# Swaps on a two-helix interface against a muscle fatty acid-binding protein

The starting design is an 84-residue minibinder against the muscle fatty acid-binding protein from Elateroidea, one of a family of small proteins that carry lipids inside cells. Everything here is computed: the structures are models, and effects on binding are inferred by calculation, not observed.

Target sequence: MALDAFLGKKYKLESSENFDEYLKAIGVNIMLRKVANTASPVVELTKSGDQYTISSVTTFRTIVVSFKDGVEFETDTVDGRKVKSTITVDGTTLHEVQKDASGKEHTIDRLFSENEIKMVLKYDDIVCIRIYKSQ

Starting design: GFEEKLEARLKGLSKKERKEVLQEELDKLLDRLERLQRFKQRTRRYLDKRGVSRRMKERIVAFIEAPQDAVIMRTFFTQKLLEQ

The two are predicted to dock like this:
């Protein structure tokens, strides 16, 4: 698996564009948006058997998501709402589709390379780009 | 520290006064977070234009992020008190 070359590597957020607009559009309140806009998470992908785990670590929160390629699971948004998520592996890209309780969808693509992860979050006509650099 | 000073400010206040003090403090903290985020963004753009090495850029940004983390923790503490 091409993605396996990047397992265990840590990437720290270096830049973010349109993140506040994205969070506002999906309904995140202003306090959480201001905290999230300021945070610089460290992300790591690991794998055990056929199960992947993405961790995202800040000083105030650790978010851990575990999934199997193409298998729907339940997870929380940054503000604690329940969503259904499916993450698929395509080469060095993780493609995520999240559906809320109303069936409304948004996508999160994570493009891995040796030096960075490019994260592209899409909701309606909003495109948010977040760049994480290898540590 | 911050927590003890804030709790001391709340002693003897009515329920309404307590909420007003906490909301005012929360607003100040949120404004500081916005200013820190903007400062960090401007600093990164400046360092990129100057061609500063990645290692030096990381060191400078880490210096900014330490006070940022403290403000984040104070924001969560203040919000928790407001929810009581």
């Amino acid at each position: 698996m091409a993605l396996d070359a990047f397992l265990g590597k840590k990437y720290k957020l270096e830049s973010s564009e349109n993140f506040d607009e994205y969070l506002k559009a999906i309904g995140v309140n202003i306090m959480l948006r201001k905290v999230a806009n300021t945070a610089s998470p460290v992300v790591e992908l690991t794998k055990s058997g056929d199960q992947y785990t993405i961790s995202s670590v800040t000083t105030f929160r650790t978010i851990v998501v575990s999934f199997k390629d193409g298998v729907e699971f339940e997870t929380d948004t940054v503000d604690g709402r329940k969503v259904k998520s499916t993450i698929t592996v395509d080469g060095t890209t993780l493609h995520e589709v999240q559906k809320d309780a109303s069936g409304k969808e948004h996508t999160i693509d994570r493009l891995f390379s040796e030096n960075e992860i490019k994260m592209v979050l899409k909701y309606d006509d909003i495109v948010c780009i977040r760049i994480y650099k290898s540590q | 520290g911050f927590e003890e000073k804030l709790e001391a400010r709340l002693k003897g206040l009515s329920k309404k006064e307590r909420k007003e003090v906490l909301q005012e403090e929360l607003d100040k903290l949120l404004d500081r977070l916005e200013r820190l985020q903007r400062f960090k963004q401007r600093t990164r753009r400046y360092l990129d234009k100057r061609g500063v090495s990645r290692r030096m850029k990381e060191r400078i940004v880490a210096f900014i992020e330490a006070p940022q983390d403290a403000v984040i923790m104070r924001t969560f503490f203040t919000q928790k008190l407001l929810e009581q």

The binder meets the target with its second and third helices. On helix 2, L30 packs against the target's M31 and K34, L33 against V35, and Q37 against T38. Around them sit polar contacts: E34 forms a salt bridge with the target's K34, K40 hydrogen-bonds to the backbone of T38 and to S40, and R44 lies on E14 and bonds to its backbone.

On helix 3, R54 hydrogen-bonds to the backbone of the target's S134, and E65 pairs with K12 while also bonding to S40. Q68 packs on T38 and bonds to its backbone, and D69 rests on T59. Further along, I72, M73 and F76 gather around F60, with I72 and F76 also reaching V35. T75, F76 and Q79 touch M31.

Each design below applies its swaps to the best design so far, called the baseline. It replaces the baseline only if it ranks better.

## L33I, R44Q and R54Q

This design changes three contact residues. In the baseline, L33 packs on the target's V35, R44 packs on E14 and bonds to its backbone, and R54 bonds to the backbone of S134.

The design ranks far worse, so the baseline stays. I33 now leans on T38 instead of V35, Q44 only grazes E14, and Q54 has slight contact with E14 and K133. The binder's K57 gains a salt bridge with E14, but Q68 loses its bond to the backbone of T38. A likely factor is that glutamine is shorter than arginine and uncharged, though the three swaps can't be separated here.

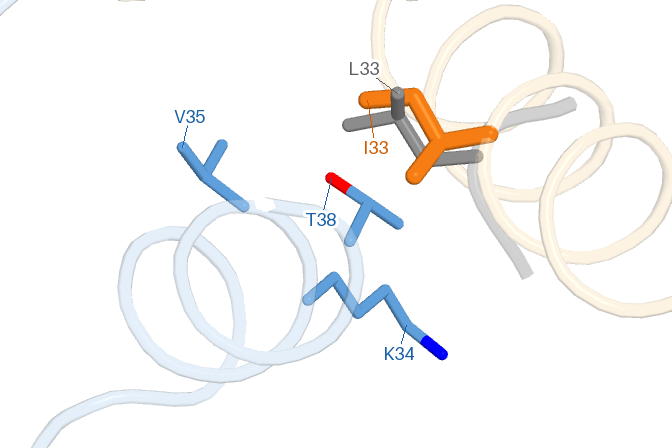
L33I, with the old side chain in gray, the new one in orange and the target's K34, V35 and T38 in blue. These views use one predicted model apiece and draw its polar contacts as dashes; the discussion ignores those that don't recur across predictions.

## L33K, R54F and D69Q

Here L33, which packs on the target's V35, becomes lysine. R54, bonded to the backbone of S134, becomes phenylalanine, and D69, resting on T59, becomes glutamine.

Predicted affinity falls by a large margin, and the baseline is kept. The modelled complex is too uncertain for any new contact to be trusted. One plausible reason is that L33K puts a charge where an oily side chain meets a valine.

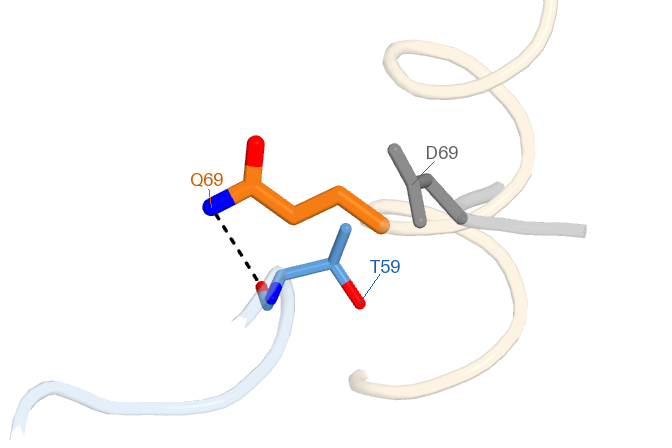
D69Q beside the target's T59.

## E34A and Q68N

E34 forms the salt bridge with the target's K34, and Q68 both packs on T38 and bonds to its backbone. This design shortens both side chains.

It is disfavored by the calculation, though less severely than the designs above, and the baseline holds. A34 has only marginal contact with K34. N68 still packs on T38 but no longer bonds to its backbone. Alanine has no charge to offer K34, which probably contributes. How much of the drop belongs to Q68N is unknown.

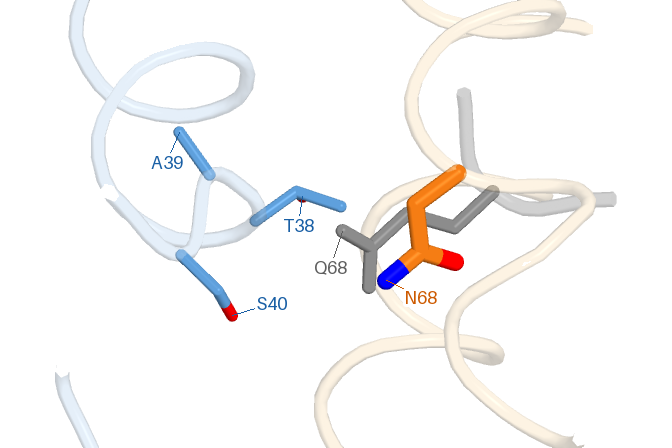
Q68N near the target's T38, A39 and S40.

## L30V and E34D

L30 packs on the target's M31 and K34, next to the salt bridge between E34 and K34. This design trims one leucine to valine and one glutamate to aspartate.

By the score it is far inferior, and the baseline is unchanged. D34 keeps the salt bridge and also packs on K34. V30 holds on to K34 but loses M31, and the binder's F76 loses M31 as well, while I72 picks up T38. Valine is smaller than leucine, so a thinner contact around M31 is a reasonable suspect.

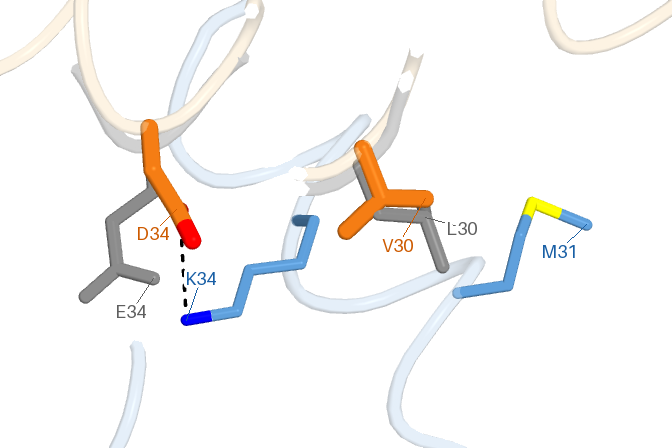
L30V and E34D beside the target's M31 and K34.

## R44Q, E65K and M73A

These swaps remove three contacts of different kinds: R44 on the target's E14, E65 in its salt bridge with K12 and its bond to S40, and M73 packed on F60.

The design ranks about level with the baseline, which stays in place. Q44 and A73 have no steady contact with the target. K65 gives up K12 and S40, but packs on T59 and hydrogen-bonds to it. L33 gains packing on K34, while K40 loses S40 and Q68 loses T38 altogether. The new T59 contact may offset some of the losses. The level result could also hide effects that cancel.

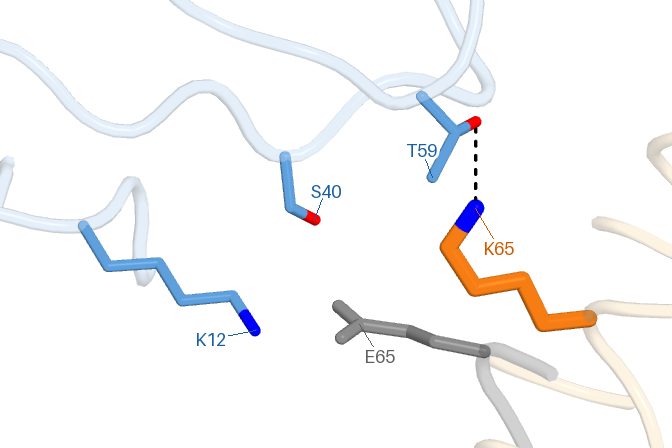
E65K near the target's K12, S40 and T59.

## L30F and E34P

Two neighbors on helix 2 change: L30, which packs on the target's M31 and K34, and E34, which is salt-bridged to K34.

Binding is predicted to be much weaker, and the baseline carries on. No reliable placement emerges, so the new contacts can't be described. Proline carries no charge to pair with K34, which fits the drop, but L30F may matter just as much.

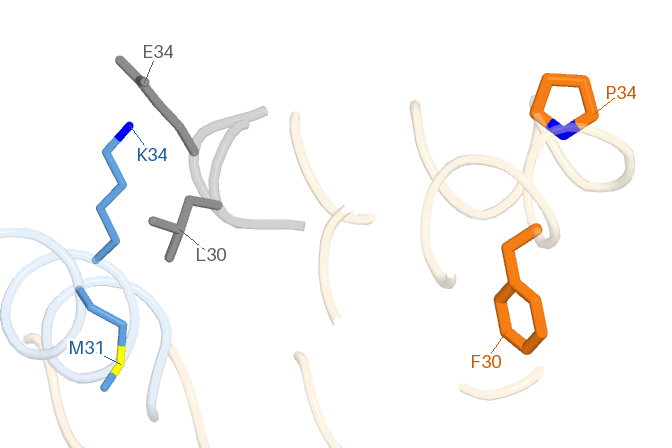
L30F and E34P laid onto the earlier design's pose, with the target's M31 and K34.

## L30Y, L33I and R54P

This design changes both helix 2 leucines, L30 on the target's M31 and K34 and L33 on V35, along with R54 and its bond to the backbone of S134.

It ranks far worse, leaving the baseline as it was. The model gives no dependable view of the altered interface. Proline's side chain can't replace arginine's hydrogen bond to S134, which may be part of the cause. The two leucine swaps remain equally open suspects.

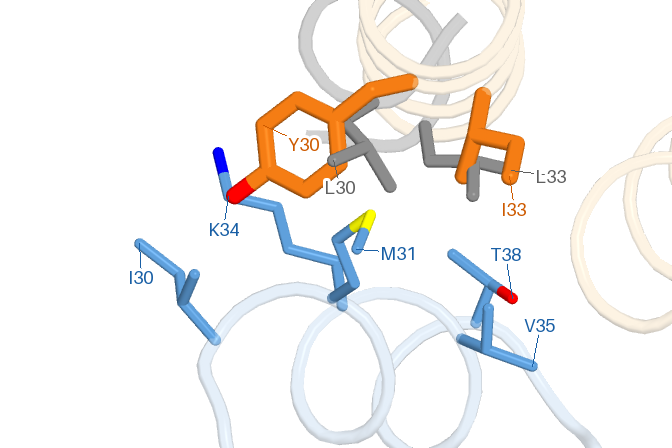
L30Y and L33I among the target's I30, M31, K34, V35 and T38.

## R54E and Q68R

R54 bonds to the backbone of the target's S134, and Q68 packs on T38 and bonds to its backbone. The first swap reverses a charge and the second introduces one.

The calculation strongly disfavors the pair, and the baseline is retained. The predicted arrangement is too unsure to show where E54 or R68 goes. Arginine is larger than glutamine as well as charged, so R68 may not fit against T38 as Q68 does. The result doesn't separate that effect from the loss of R54.

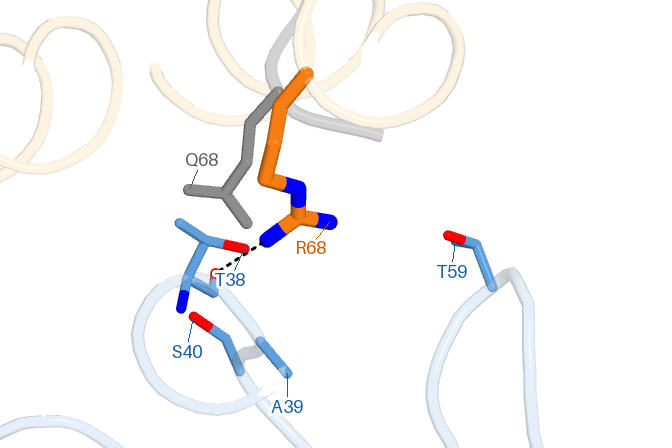
Q68R near the target's T38, A39, S40 and T59.

## L33M, R54N and E65K

L33 packs on the target's V35, R54 bonds to the backbone of S134, and E65 pairs with K12 and bonds to S40. All three change at once.

Predicted affinity falls sharply, and the baseline survives. The contacts can't be read with confidence. E65K also appears in a design that ranks level with the baseline, so suspicion leans toward L33M and R54N. Asparagine is much shorter than arginine and may not reach S134.

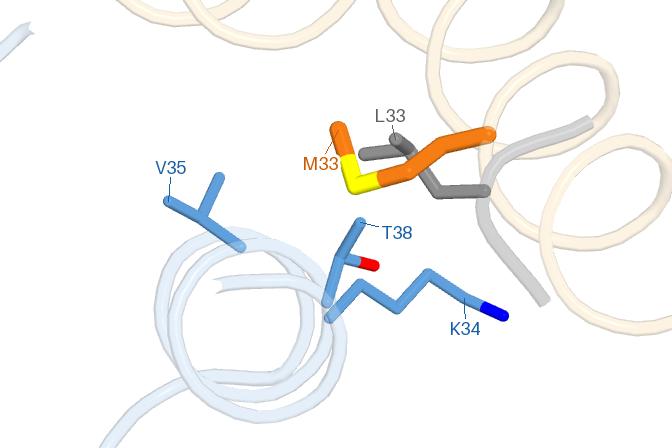
L33M near the target's K34, V35 and T38.

## L26Y, L33W and I72V

L26 has only slight contact with the target's M31. L33 packs on V35, and I72 packs on V35 and F60. The design enlarges the first two side chains and trims the third.

It is far inferior by the score, so nothing is carried forward. The modelled pose is not trustworthy enough to give new contacts. Tryptophan is much bulkier than leucine, and crowding near V35 is a fair guess.

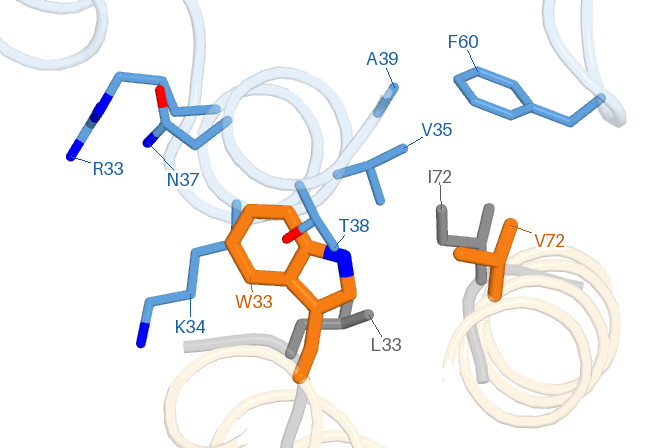
L33W and I72V laid onto the earlier design's pose, with target residues including K34, V35, T38 and F60.

## L30F and L33V

Only the two helix 2 leucines change here. L30 sits on the target's M31 and K34, and L33 on V35. One grows into an aromatic ring while the other shrinks.

The design is predicted to bind far more weakly, and the baseline remains. Again, no firm set of contacts comes out of the model. Both swaps alter the size of an oily side chain, which suggests that greasiness alone is not enough at this pair of positions.

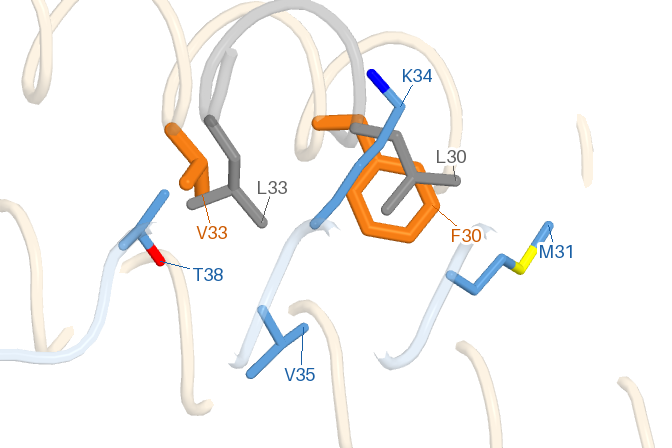
L30F and L33V near the target's M31, K34, V35 and T38.

## L30K and I72V

L30 packs on the target's M31 and K34, while I72 on helix 3 packs on V35 and F60. This design gives the first a charge and shortens the second.

It ranks far below the baseline, which is kept. The interface can't be modelled with confidence. Lysine at position 30 places a positive charge close to the target's own K34, a likely source of repulsion. The share due to I72V is unclear.

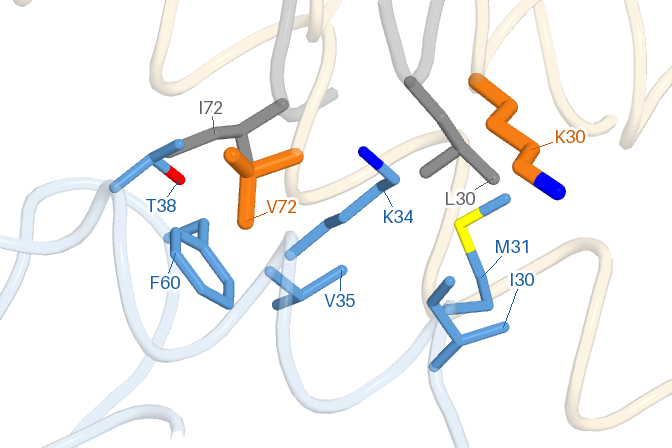
L30K and I72V among target residues including M31, K34, V35 and F60.

## E34D and K40R

E34 holds the salt bridge with the target's K34, and K40 bonds to the backbone of T38 and to S40. Both swaps preserve charge: acid for acid, base for base.

This design ranks better and becomes the new baseline. D34 keeps the salt bridge and adds packing on K34. R40 keeps both of its earlier bonds and adds one to the backbone of the target's N37, while L33 now packs on K34 too. Keeping the charges while adding contacts probably helps, but the two swaps share the credit.

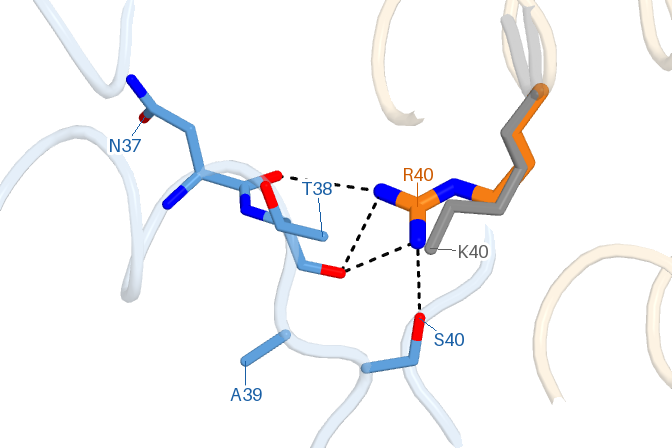
K40R near the target's N37, T38, A39 and S40.

## E20K, R32E and M73Q

On the new baseline, E20 and R32 have no steady contact with the target, and M73 packs on F60. The first two swaps reverse charges away from the contacts, and the third makes an oily side chain polar.

The score barely distinguishes this design from the baseline, which stays. None of the three new residues holds a steady contact with the target. As with M73A, losing the packing on F60 brings no clear penalty, so that contact may be dispensable.

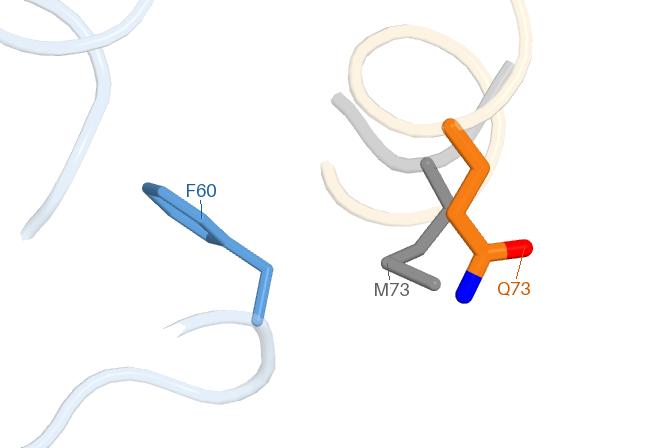
M73Q beside the target's F60.

## L33W, R44H and F76Y

In the current baseline, L33 packs on the target's K34, V35 and T38, and its own backbone bonds to T38. R44 packs on E14, bonds to its backbone and forms a salt bridge with it. F76 packs on M31, L32, V35 and F60.

The design ranks far worse, and the baseline is untouched. Its predicted contacts are too uncertain to interpret. Tyrosine brings a polar hydroxyl to a mostly oily patch, which may hurt, but L33W and R44H are just as open to blame.

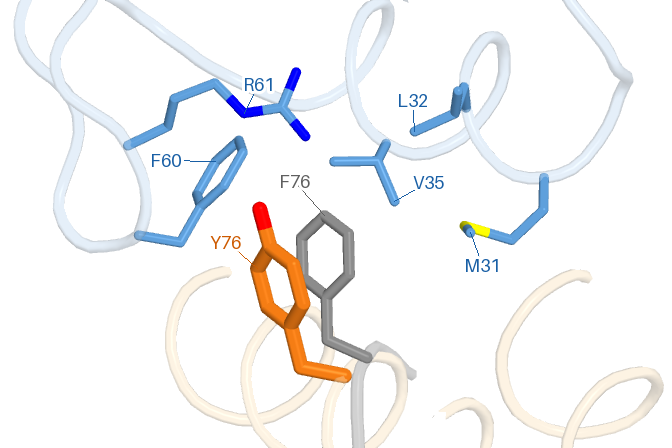
F76Y laid onto the earlier design's pose, with the target's M31, L32, V35, F60 and R61.

## E65S and T75L

E65 pairs with the target's K12 and bonds to S40, and T75 packs on M31. One swap removes a charge, and the other replaces a small polar residue with a larger oily one.

Predicted affinity drops by a wide margin, so the baseline holds. S65 has no steady contact with the target, and L75 merely brushes V35. Elsewhere, R44 loses its packing on E14 and its bond to the backbone there, L33 loses its backbone bond to T38, and the binder's E58 comes close to E14, a like charge. Serine can't pair with K12 and, unlike K65 earlier, finds no substitute contact. T75L may contribute too.

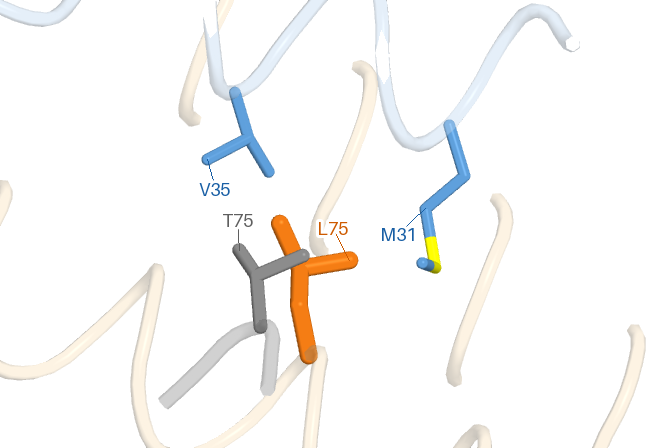
T75L near the target's M31 and V35.

## Q37Y, R44A and R54A

Q37 packs on the target's T38, R44 packs on, bonds to and pairs with E14, and R54 bonds to the backbone of S134. The swaps bring in one aromatic ring and cut two arginines back to alanine.

The design is inferior by the score, and the baseline stays. Y37 packs on the target's N37 instead of T38, and neither alanine keeps a steady contact. K57 forms a salt bridge with E14, but that doesn't restore the ranking. Alanine has neither charge nor polar side-chain groups to replace what the arginines do, which probably matters.

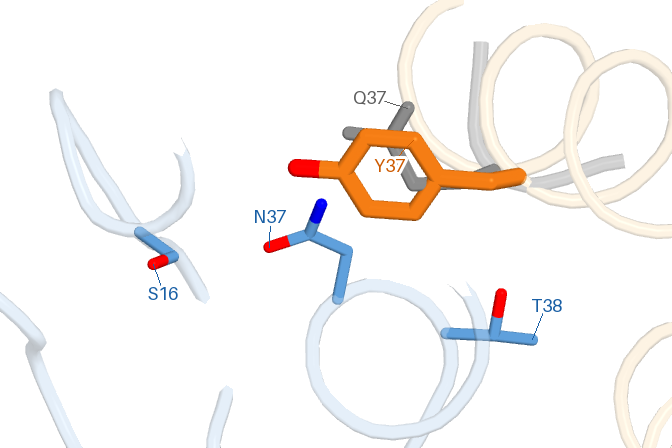
Q37Y near the target's S16, N37 and T38.

## Q37N, F76L and Q79N

Q37 packs on the target's T38, F76 on M31, L32, V35 and F60, and Q79 on M31. All three side chains become smaller.

This design is favored by the calculation and takes over as the baseline. The contacts don't explain why. N37 of the binder only skims the target's N37 and T38, L76 keeps M31 but loses its other three partners, and L33 loses its backbone bond to T38. N79 still packs on M31. Smaller side chains may suit this surface, but no single swap can be credited.

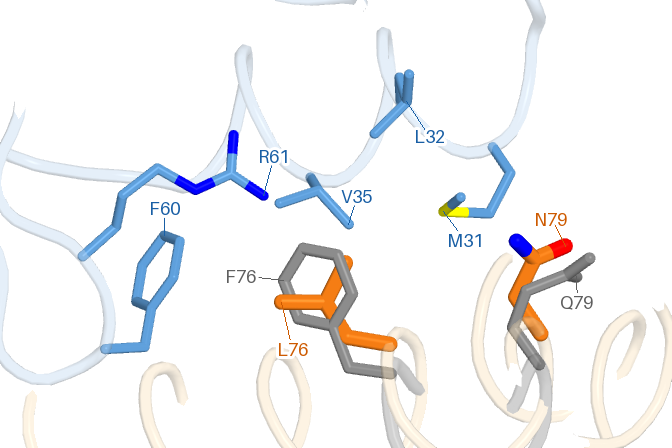
F76L and Q79N near the target's M31, L32, V35, F60 and R61.

## The overall best design

The last baseline is the best design overall. It carries E34D, Q37N, K40R, F76L and Q79N, and it ranks far better than the starting design. Its interface is modelled with confidence.

Final design: GFEEKLEARLKGLSKKERKEVLQEELDKLLDRLDRLNRFRQRTRRYLDKRGVSRRMKERIVAFIEAPQDAVIMRTLFTNKLLEQ

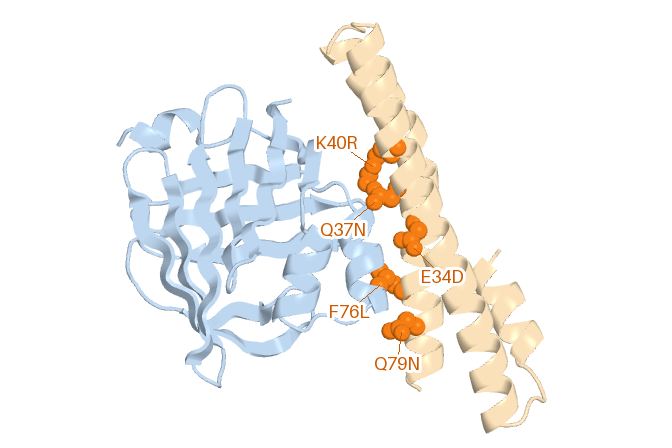
The whole final complex, with the target in pale blue, the binder in pale orange and the side chains that differ from the start as orange spheres.

## What this target wants from a binder

The predictions favor leucine at binder positions 30 and 33, against the target's M31, K34, V35 and T38. Every design that changes either one ranks far worse, whether the replacement is smaller, larger, aromatic or charged. Neither is ever changed without other swaps, so the evidence is consistent but not isolated.

Around that core, the calculation favors matched charges and hydrogen bonds. An acid at 34 answers the target's K34: aspartate is in the best design, while alanine and proline appear only in weaker ones. Arginine at 40 suits the backbone near T38 and the side chain of S40. Arginine at 54, bonded to the backbone of S134, looks worth keeping, since all the designs that replace it rank lower, always with other swaps present. R44 answers E14 but seems less critical, because R44Q occurs in a design that ranks level.

On helix 3, glutamate at 65 suits K12. Lysine there is tolerated in one combination but not in another, and serine appears in a much weaker design. Q68, D69, I72 and T75 are best left alone, as each is changed only in designs that rank lower. Position 73 looks free to vary, since losing its packing on F60 twice makes little difference. Small side chains at 37, 76 and 79 are favored as a set, for reasons the contacts don't show.

What to avoid, on these predictions, is a positive charge at 30 or 33 near K34, resizing the two leucines, and removing R54. More contact is not always better: the best design touches less of the target at position 76 than the starting design does.